Interviewer: What surface of the target, PTS glucose/sucrose transporter subunit IIB, does this 63-residue minibinder cover?

The target sequence is MNPRQPPAPHRPTVEEHPSTAQDGARQSRRRAETEGENQMASKAEKIVAGLGGIDNIEEVEGCITRLRTEVKDASLVDEAALKAAGAHGVVKMGTAIQVVIGTDADPIAADIEDMM

The starting binder is PNPGKLSEKEVEEIMRIIDRIFDRILSYLYRLYKANGEDKEILRIIYRIDFIQMDIEEALLAQ

Structure prediction before any mutation:
């Protein structure tokens, strides 16, 4: 007889639960750190620095693998810093700057929007 | 103007077309990636397509 061992794919259905109690328990999402800025900057903070600082950013939007941004002064954009922050590449077209960052583009864009 | 060189306006238009084409491809692949448990092989394909898009964009913007 042919011994076959096909692994059964297991795909549990995700079940959504109401989150009413979680709203009350999550009042301090932005916890003050004991040493503040002696930790490494977040990926979003590093990307903001590479874009010339938060005041240089006019718009940001996540698009699959890219951050689509509009900046005030494109000469402040530091591509090497953006690559060091994890960007795969940077596309500059005037003041329209796209940062190819990977599939975490949407949460990174949300983090940057919170800093604006 | 060199007849084999695109104007800035033509480059911008072609860049928008490229962006639209790859957005559709990457959107589909991203949905496939999520629907398949964030399969690492699909992720590699997504990133290869990212690099192809960047390569085209760099060539277009260089000339």
């Amino acid at each position: 007889m042919n011994p076959r061992q096909p692994p059964a794919p297991h795909r549990p259905t995700v079940e959504e639960h109401p989150s009413t109690a979680q709203d009350g328990a999550r009042q301090s999402r932005r916890r003050a750190e004991t040493e503040g800025e002696n930790q490494m900057a977040s990926k979003a903070e590093k990307i903001v620095a590479g874009l010339g600082g938060i005041d240089n950013i006019e718009e940001v939007e996540g698009c699959i693998t890219r951050l689509r941004t509009e900046v005030k002064d494109a000469s402040l954009v530091d591509e090497a810093a953006l690559k060091a922050a994890g960007a795969h590449g940077v596309v500059k077209m005037g003041t329209a700057i796209q940062v190819v960052i990977g599939t975490d583009a949407d949460p990174i864009a949300a983090d940057i929007e919170d800093m604006m | 103007p060199n007849p084999g060189k695109l104007s800035e306006k033509e480059v911008e238009e072609i860049m928008r077309i490229i962006d639209r084409i790859f957005d559709r491809i990457l959107s589909y692949l991203y949905r496939l990636y999520k629907a398949n448990g964030e399969d690492k092989e699909i992720l590699r394909i997504i990133y290869r397509i990212d690099f192809i898009q960047m390569d085209i964009e760099e060539a277009l913007l260089a000339q």

Designer: Two binder helices lie across a set of strands and their neighboring loops. The target's strands present the positive R66 and R68 alongside H88, G89 and the nonpolar V91, M93 and V100. Its loops add I64, T65, G102 and T103. The structures are computed, and every effect comes from comparing modelled interfaces, with nothing measured.

Interviewer: Should I prioritize Y30->T when choosing which binders to make?

Designer: No, predicted binding falls. The tyrosine, on the binder's first helix, rests against target I64 and T103, whereas threonine only grazes those loops. Binder I46 picks up contact with target T103, but binder Y47 loses its hydrogen bond to that residue's backbone. Threonine is probably too short here.

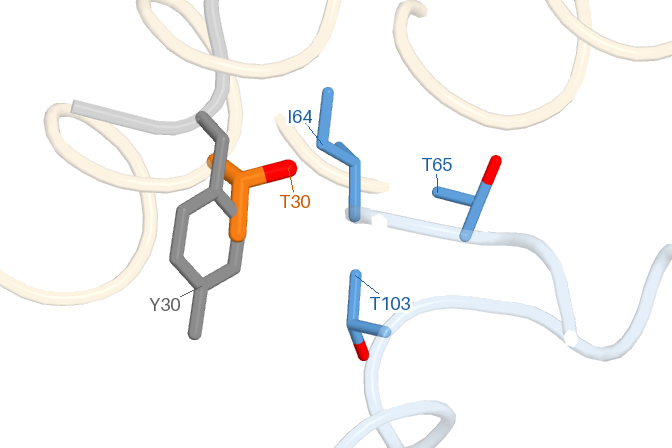
Y30->T beside target I64, T65 and T103, with the old side chain gray, the new one orange and target residues blue. In every panel, a dashed line is a polar contact in that particular model; the description keeps to bonds found in a majority of the models.

Interviewer: Give a verdict on Y30->R/A35->S/D50->A: tighter, looser, or the same?

Designer: Looser, as modelled. Arginine still meets target I64 and forms a salt bridge with target D106, while position 35 has no lasting contact either way. On the second helix, alanine gives up D50's hydrogen bond to target T65 and its contact with target V100. That may be the cost, though the replacements cannot be separated.

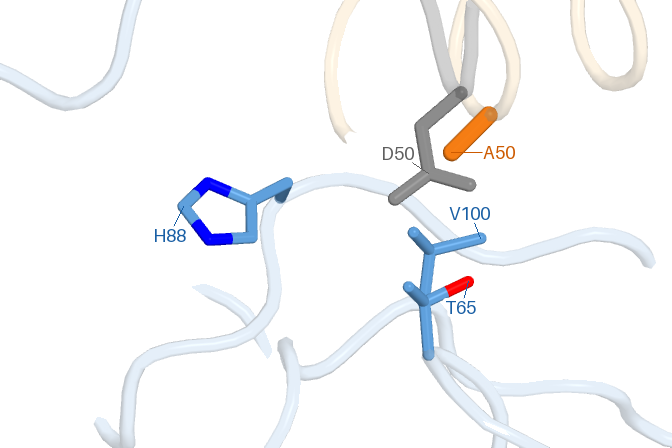
D50->A with target T65, H88 and V100.

Interviewer: Any binding benefit from E12->T/S27->V/L61->E?

Designer: None, it is a large predicted liability. Valine makes closer contact with target I64, but binder E12 and L61 both lean on target M93, and their replacements hardly reach it. Binder M54 also loses target G89. Weaker packing around the target's methionine plausibly outweighs the gain.

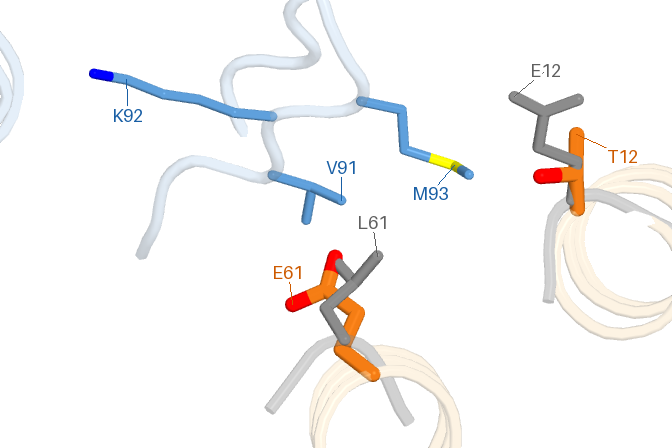
L61->E and E12->T near target V91, K92 and M93.

Interviewer: Does M54->L/E57->Q/E58->L deserve priority?

Designer: Yes, predicted binding rises sharply, and this becomes the best design so far. All three sit on the second helix. Binder M54 touches target H88, G89 and V100, while leucine keeps only G89. Glutamine trades a salt bridge to target R66 for a hydrogen bond and stays against target V91. Binder L58 brushes target V90, where glutamate has no steady partner.

Elsewhere, binder D19 gains a hydrogen bond to target Q98, and binder D50 a backbone hydrogen bond with target R66. The helices may seat better overall, but no single replacement can take the credit. All three carry forward.

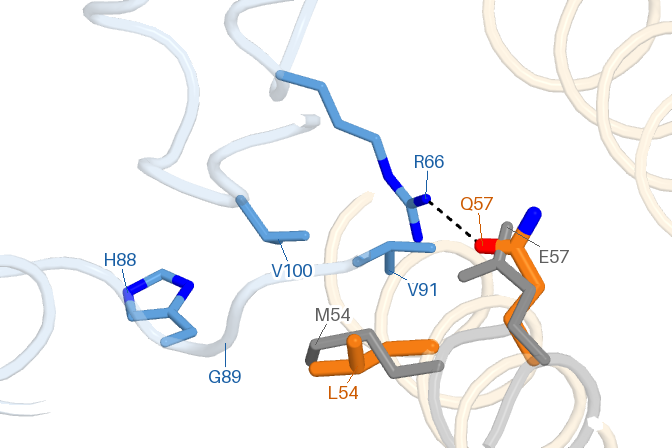
M54->L and E57->Q among target R66, H88, G89, V91 and V100.

Interviewer: On that background, is L61->F tighter, looser, or the same?

Designer: Much looser, by prediction. Near the end of the second helix, leucine now lightly touches target V91, K92 and M93, and phenylalanine skims only K92. The rigid ring may fit poorly, although such faint contacts don't explain so large a drop.

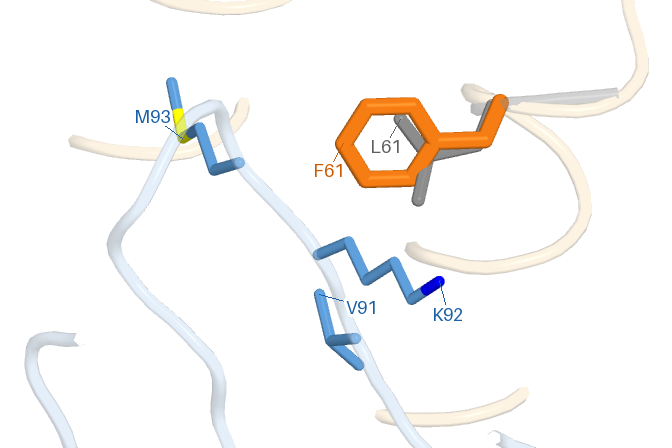
L61->F near target V91, K92 and M93, with the old binder laid onto the new pose.

Interviewer: Is anything gained from L54->A?

Designer: No, it is expected to hurt badly. Leucine covers target G89, and with alanine the binder has no reliably predicted placement. Glycine lacks a side chain, so the binder probably has to supply the bulk that fills this space.

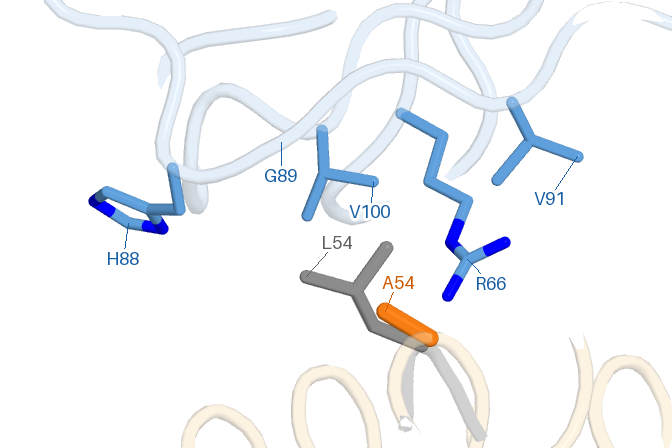
L54->A laid onto the earlier design's pose, with target R66, H88, G89, V91 and V100.

Interviewer: Should Q53->N move up my list?

Designer: Move it down, since computed binding weakens. Glutamine on the second helix lies against target R66. Asparagine has the same amide but is one carbon shorter and scarcely reaches, which suggests that length matters. Binder D50 also loses packing against target T65, though binder L54 gains target V100.

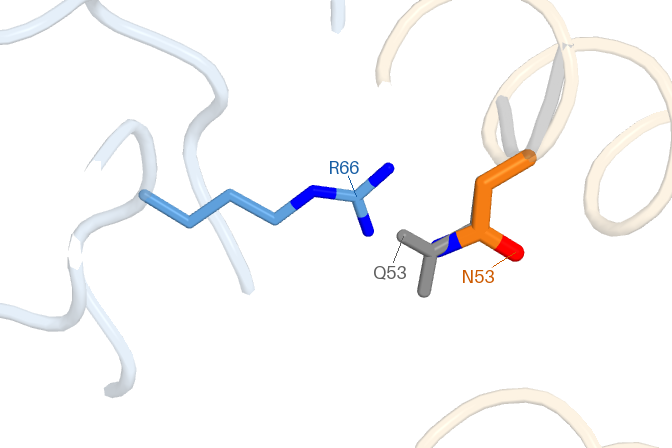
Q53->N beside target R66, with the old binder laid onto the new pose.

Interviewer: What is the verdict on L26->M/Q53->D/Q57->W?

Designer: Far looser in the prediction. In the best design so far, L26 grazes target I64 and T65, and both glutamines engage target R66. The variant has no trustworthy pose, so its contacts are unknown. Shortening one glutamine and swapping the other for a bulky ring could disrupt the fit around that arginine.

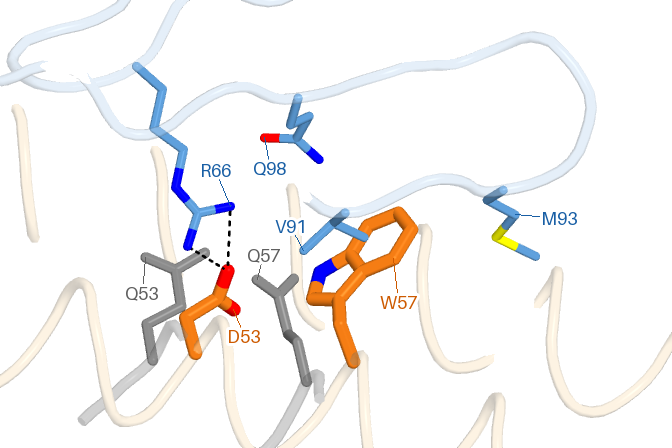
Q57->W and Q53->D with target R66, V91, M93 and Q98.

Interviewer: Does binding benefit from D23->L/Y30->F/Q53->S?

Designer: No, the modelled penalty is large. Leucine, like aspartate, only skirts target C63 and I64. Phenylalanine keeps target I64 and adds T103, and serine hydrogen-bonds to target R66. Binder Q57 loses target V91, but these reasonable-looking contacts leave the size of the loss unexplained.

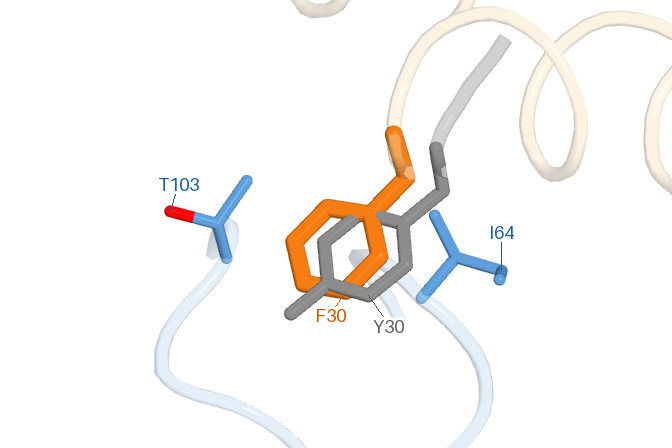
Y30->F beside target I64 and T103.

Interviewer: Would you prioritize Y47->I/D50->N/F51->A?

Designer: No, predicted binding falls steeply. In this stretch of the second helix, Y47 lies on the target loops and hydrogen-bonds to the backbone of target T103. Binder D50 bonds to target T65 and R66, and binder F51 meets target H88. The variant cannot be placed with confidence. Removing both aromatic rings is a plausible cause, but neither is isolated.

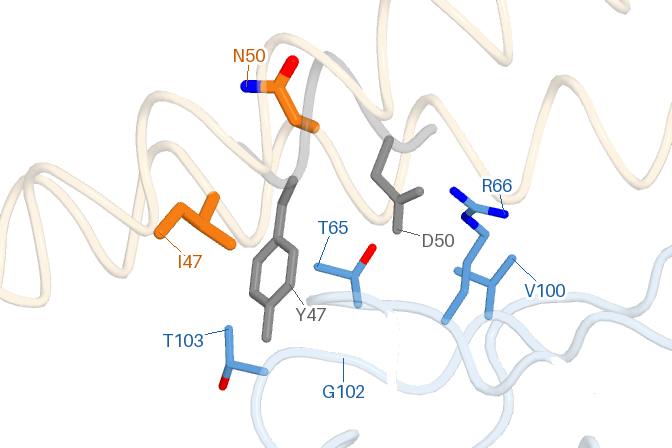
Y47->I and D50->N with target T65, R66, V100, G102 and T103.

Interviewer: And L61->E alone: tighter, looser, or unchanged?

Designer: Much looser, as computed. In place of leucine's light contacts, glutamate hydrogen-bonds to the backbone of target K92, but it also comes close to target E79. Repulsion between the two negative charges may outweigh the new bond.

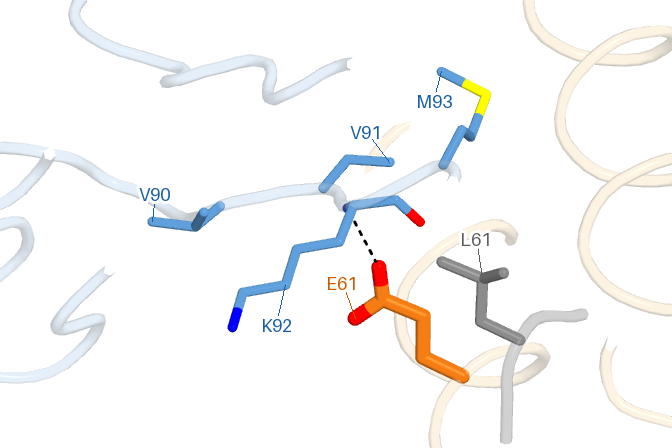
L61->E near target V90, V91, K92 and M93.

Interviewer: Any advantage in L54->I?

Designer: None, it is a predicted liability. Isoleucine branches nearer the backbone and contacts target V100 instead of G89. Binder Q53 gains a hydrogen bond to target R66, but binder D50 loses both its salt bridge and its backbone hydrogen bond with that arginine. As the two side chains are equal in size, shape seems to count too.

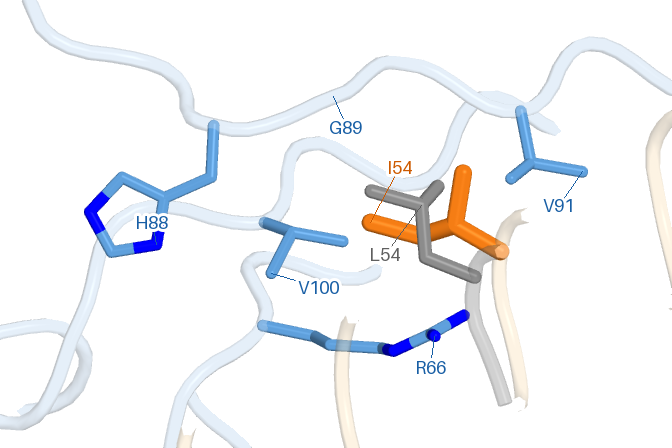
L54->I among target R66, H88, G89, V91 and V100.

Interviewer: Is Q53->E one to prioritize?

Designer: No, expected binding drops greatly. Glutamine already lies against target R66, so an acid of the same length looks like an easy salt bridge. Yet no dependable pose emerges, leaving no contacts to explain the result. An opposite charge nearby is no guarantee of a gain.

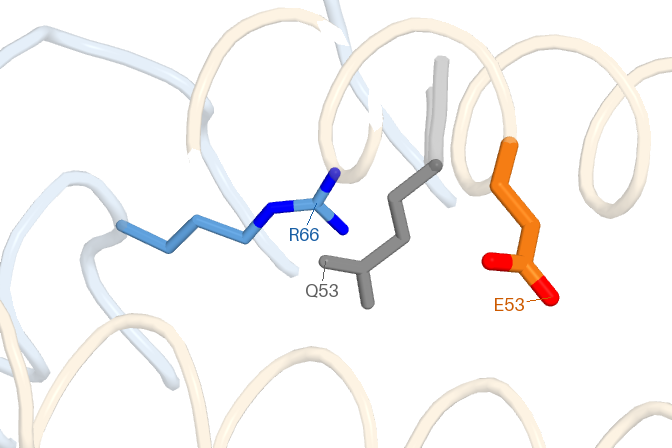
Q53->E laid onto the earlier design's pose, beside target R66.

Interviewer: Your verdict on D23->Y?

Designer: Modelled binding is far looser. Aspartate on the first helix hardly meets target C63 and I64. Tyrosine presses on that isoleucine, but the binder shifts position, perhaps because the original arrangement has no room for the ring.

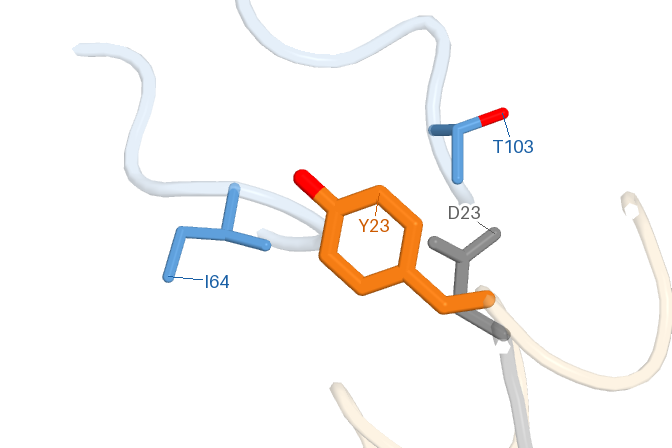
D23->Y with target I64 and T103, the old binder laid onto the new pose.

Interviewer: Any binding benefit from Y47->Q/F51->Y/Q53->M?

Designer: No, predicted binding suffers. Glutamine loses Y47's hold on the target loops, including the backbone hydrogen bond, and methionine only brushes target R66. The new tyrosine keeps target H88 and adds V100, and binder F22 and D50 gain packing against target R66. Those additions apparently fall short of the losses.

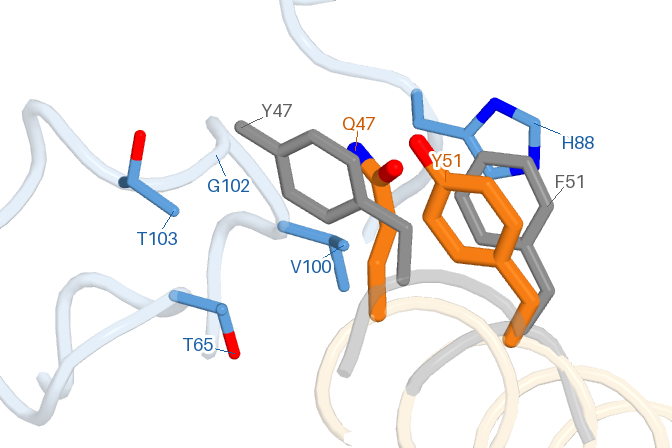
Y47->Q and F51->Y with target T65, H88, V100, G102 and T103.

Interviewer: Should I give priority to D50->T?

Designer: Yes, predicted binding rises, and the replacement is kept. Threonine preserves the hydrogen bond and packing with target T65 while giving up aspartate's bonds to target R66. Binder Q53 now hydrogen-bonds to that arginine and binder L54 adds target V100, although binder Y47 loses target T65. A small neutral hydroxyl group seems sufficient here when the glutamines attend to the arginine.

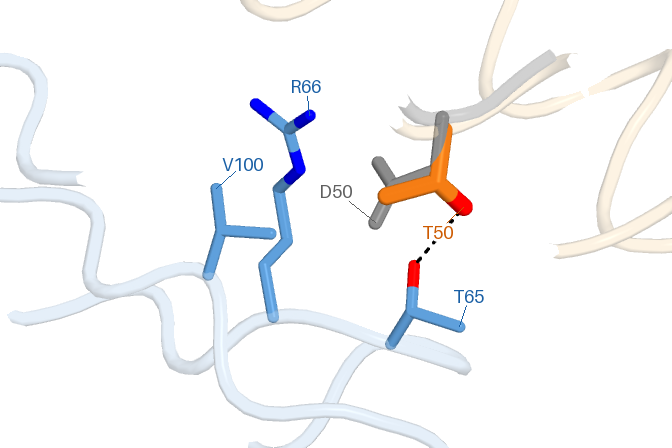
D50->T with target T65, R66 and V100.

Interviewer: Which design comes out best overall?

Designer: The one carrying D50->T/M54->L/E57->Q/E58->L. It is predicted to bind far better than the start, with a confidently modelled interface.

Its sequence is PNPGKLSEKEVEEIMRIIDRIFDRILSYLYRLYKANGEDKEILRIIYRITFIQLDIQLALLAQ

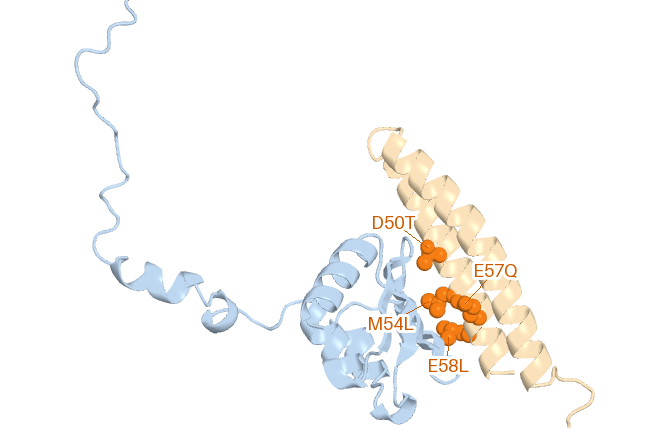
The whole final complex, with the target pale blue, the binder pale orange and the side chains that differ from the start as orange spheres.

Interviewer: So what does this target want from a binder?

Designer: The predictions favor a second helix with an uncharged contact face. Binder Y47 covers target G102 and T103 and bonds to the backbone there, binder T50 hydrogen-bonds to target T65, and binder F51 meets target H88. The long neutral amides of binder Q53 and Q57 engage target R66. Leucine suits position 54, over target G89 and V100, and position 61, beside target M93.

On the first helix, Y30 rests on target I64, binder E12 and M15 meet target M93, and binder D19 pairs with target R68 and Q98. Support from single replacements covers binder positions 23, 30, 50, 53, 54 and 61, while the rest relies on contacts and combined changes.

The predictions argue against tyrosine at 23, threonine at 30, a shorter or acidic side chain at 53, alanine or isoleucine at 54, and phenylalanine or glutamate at 61. They appear to favor side chains of matching length and shape over extra bulk or charge.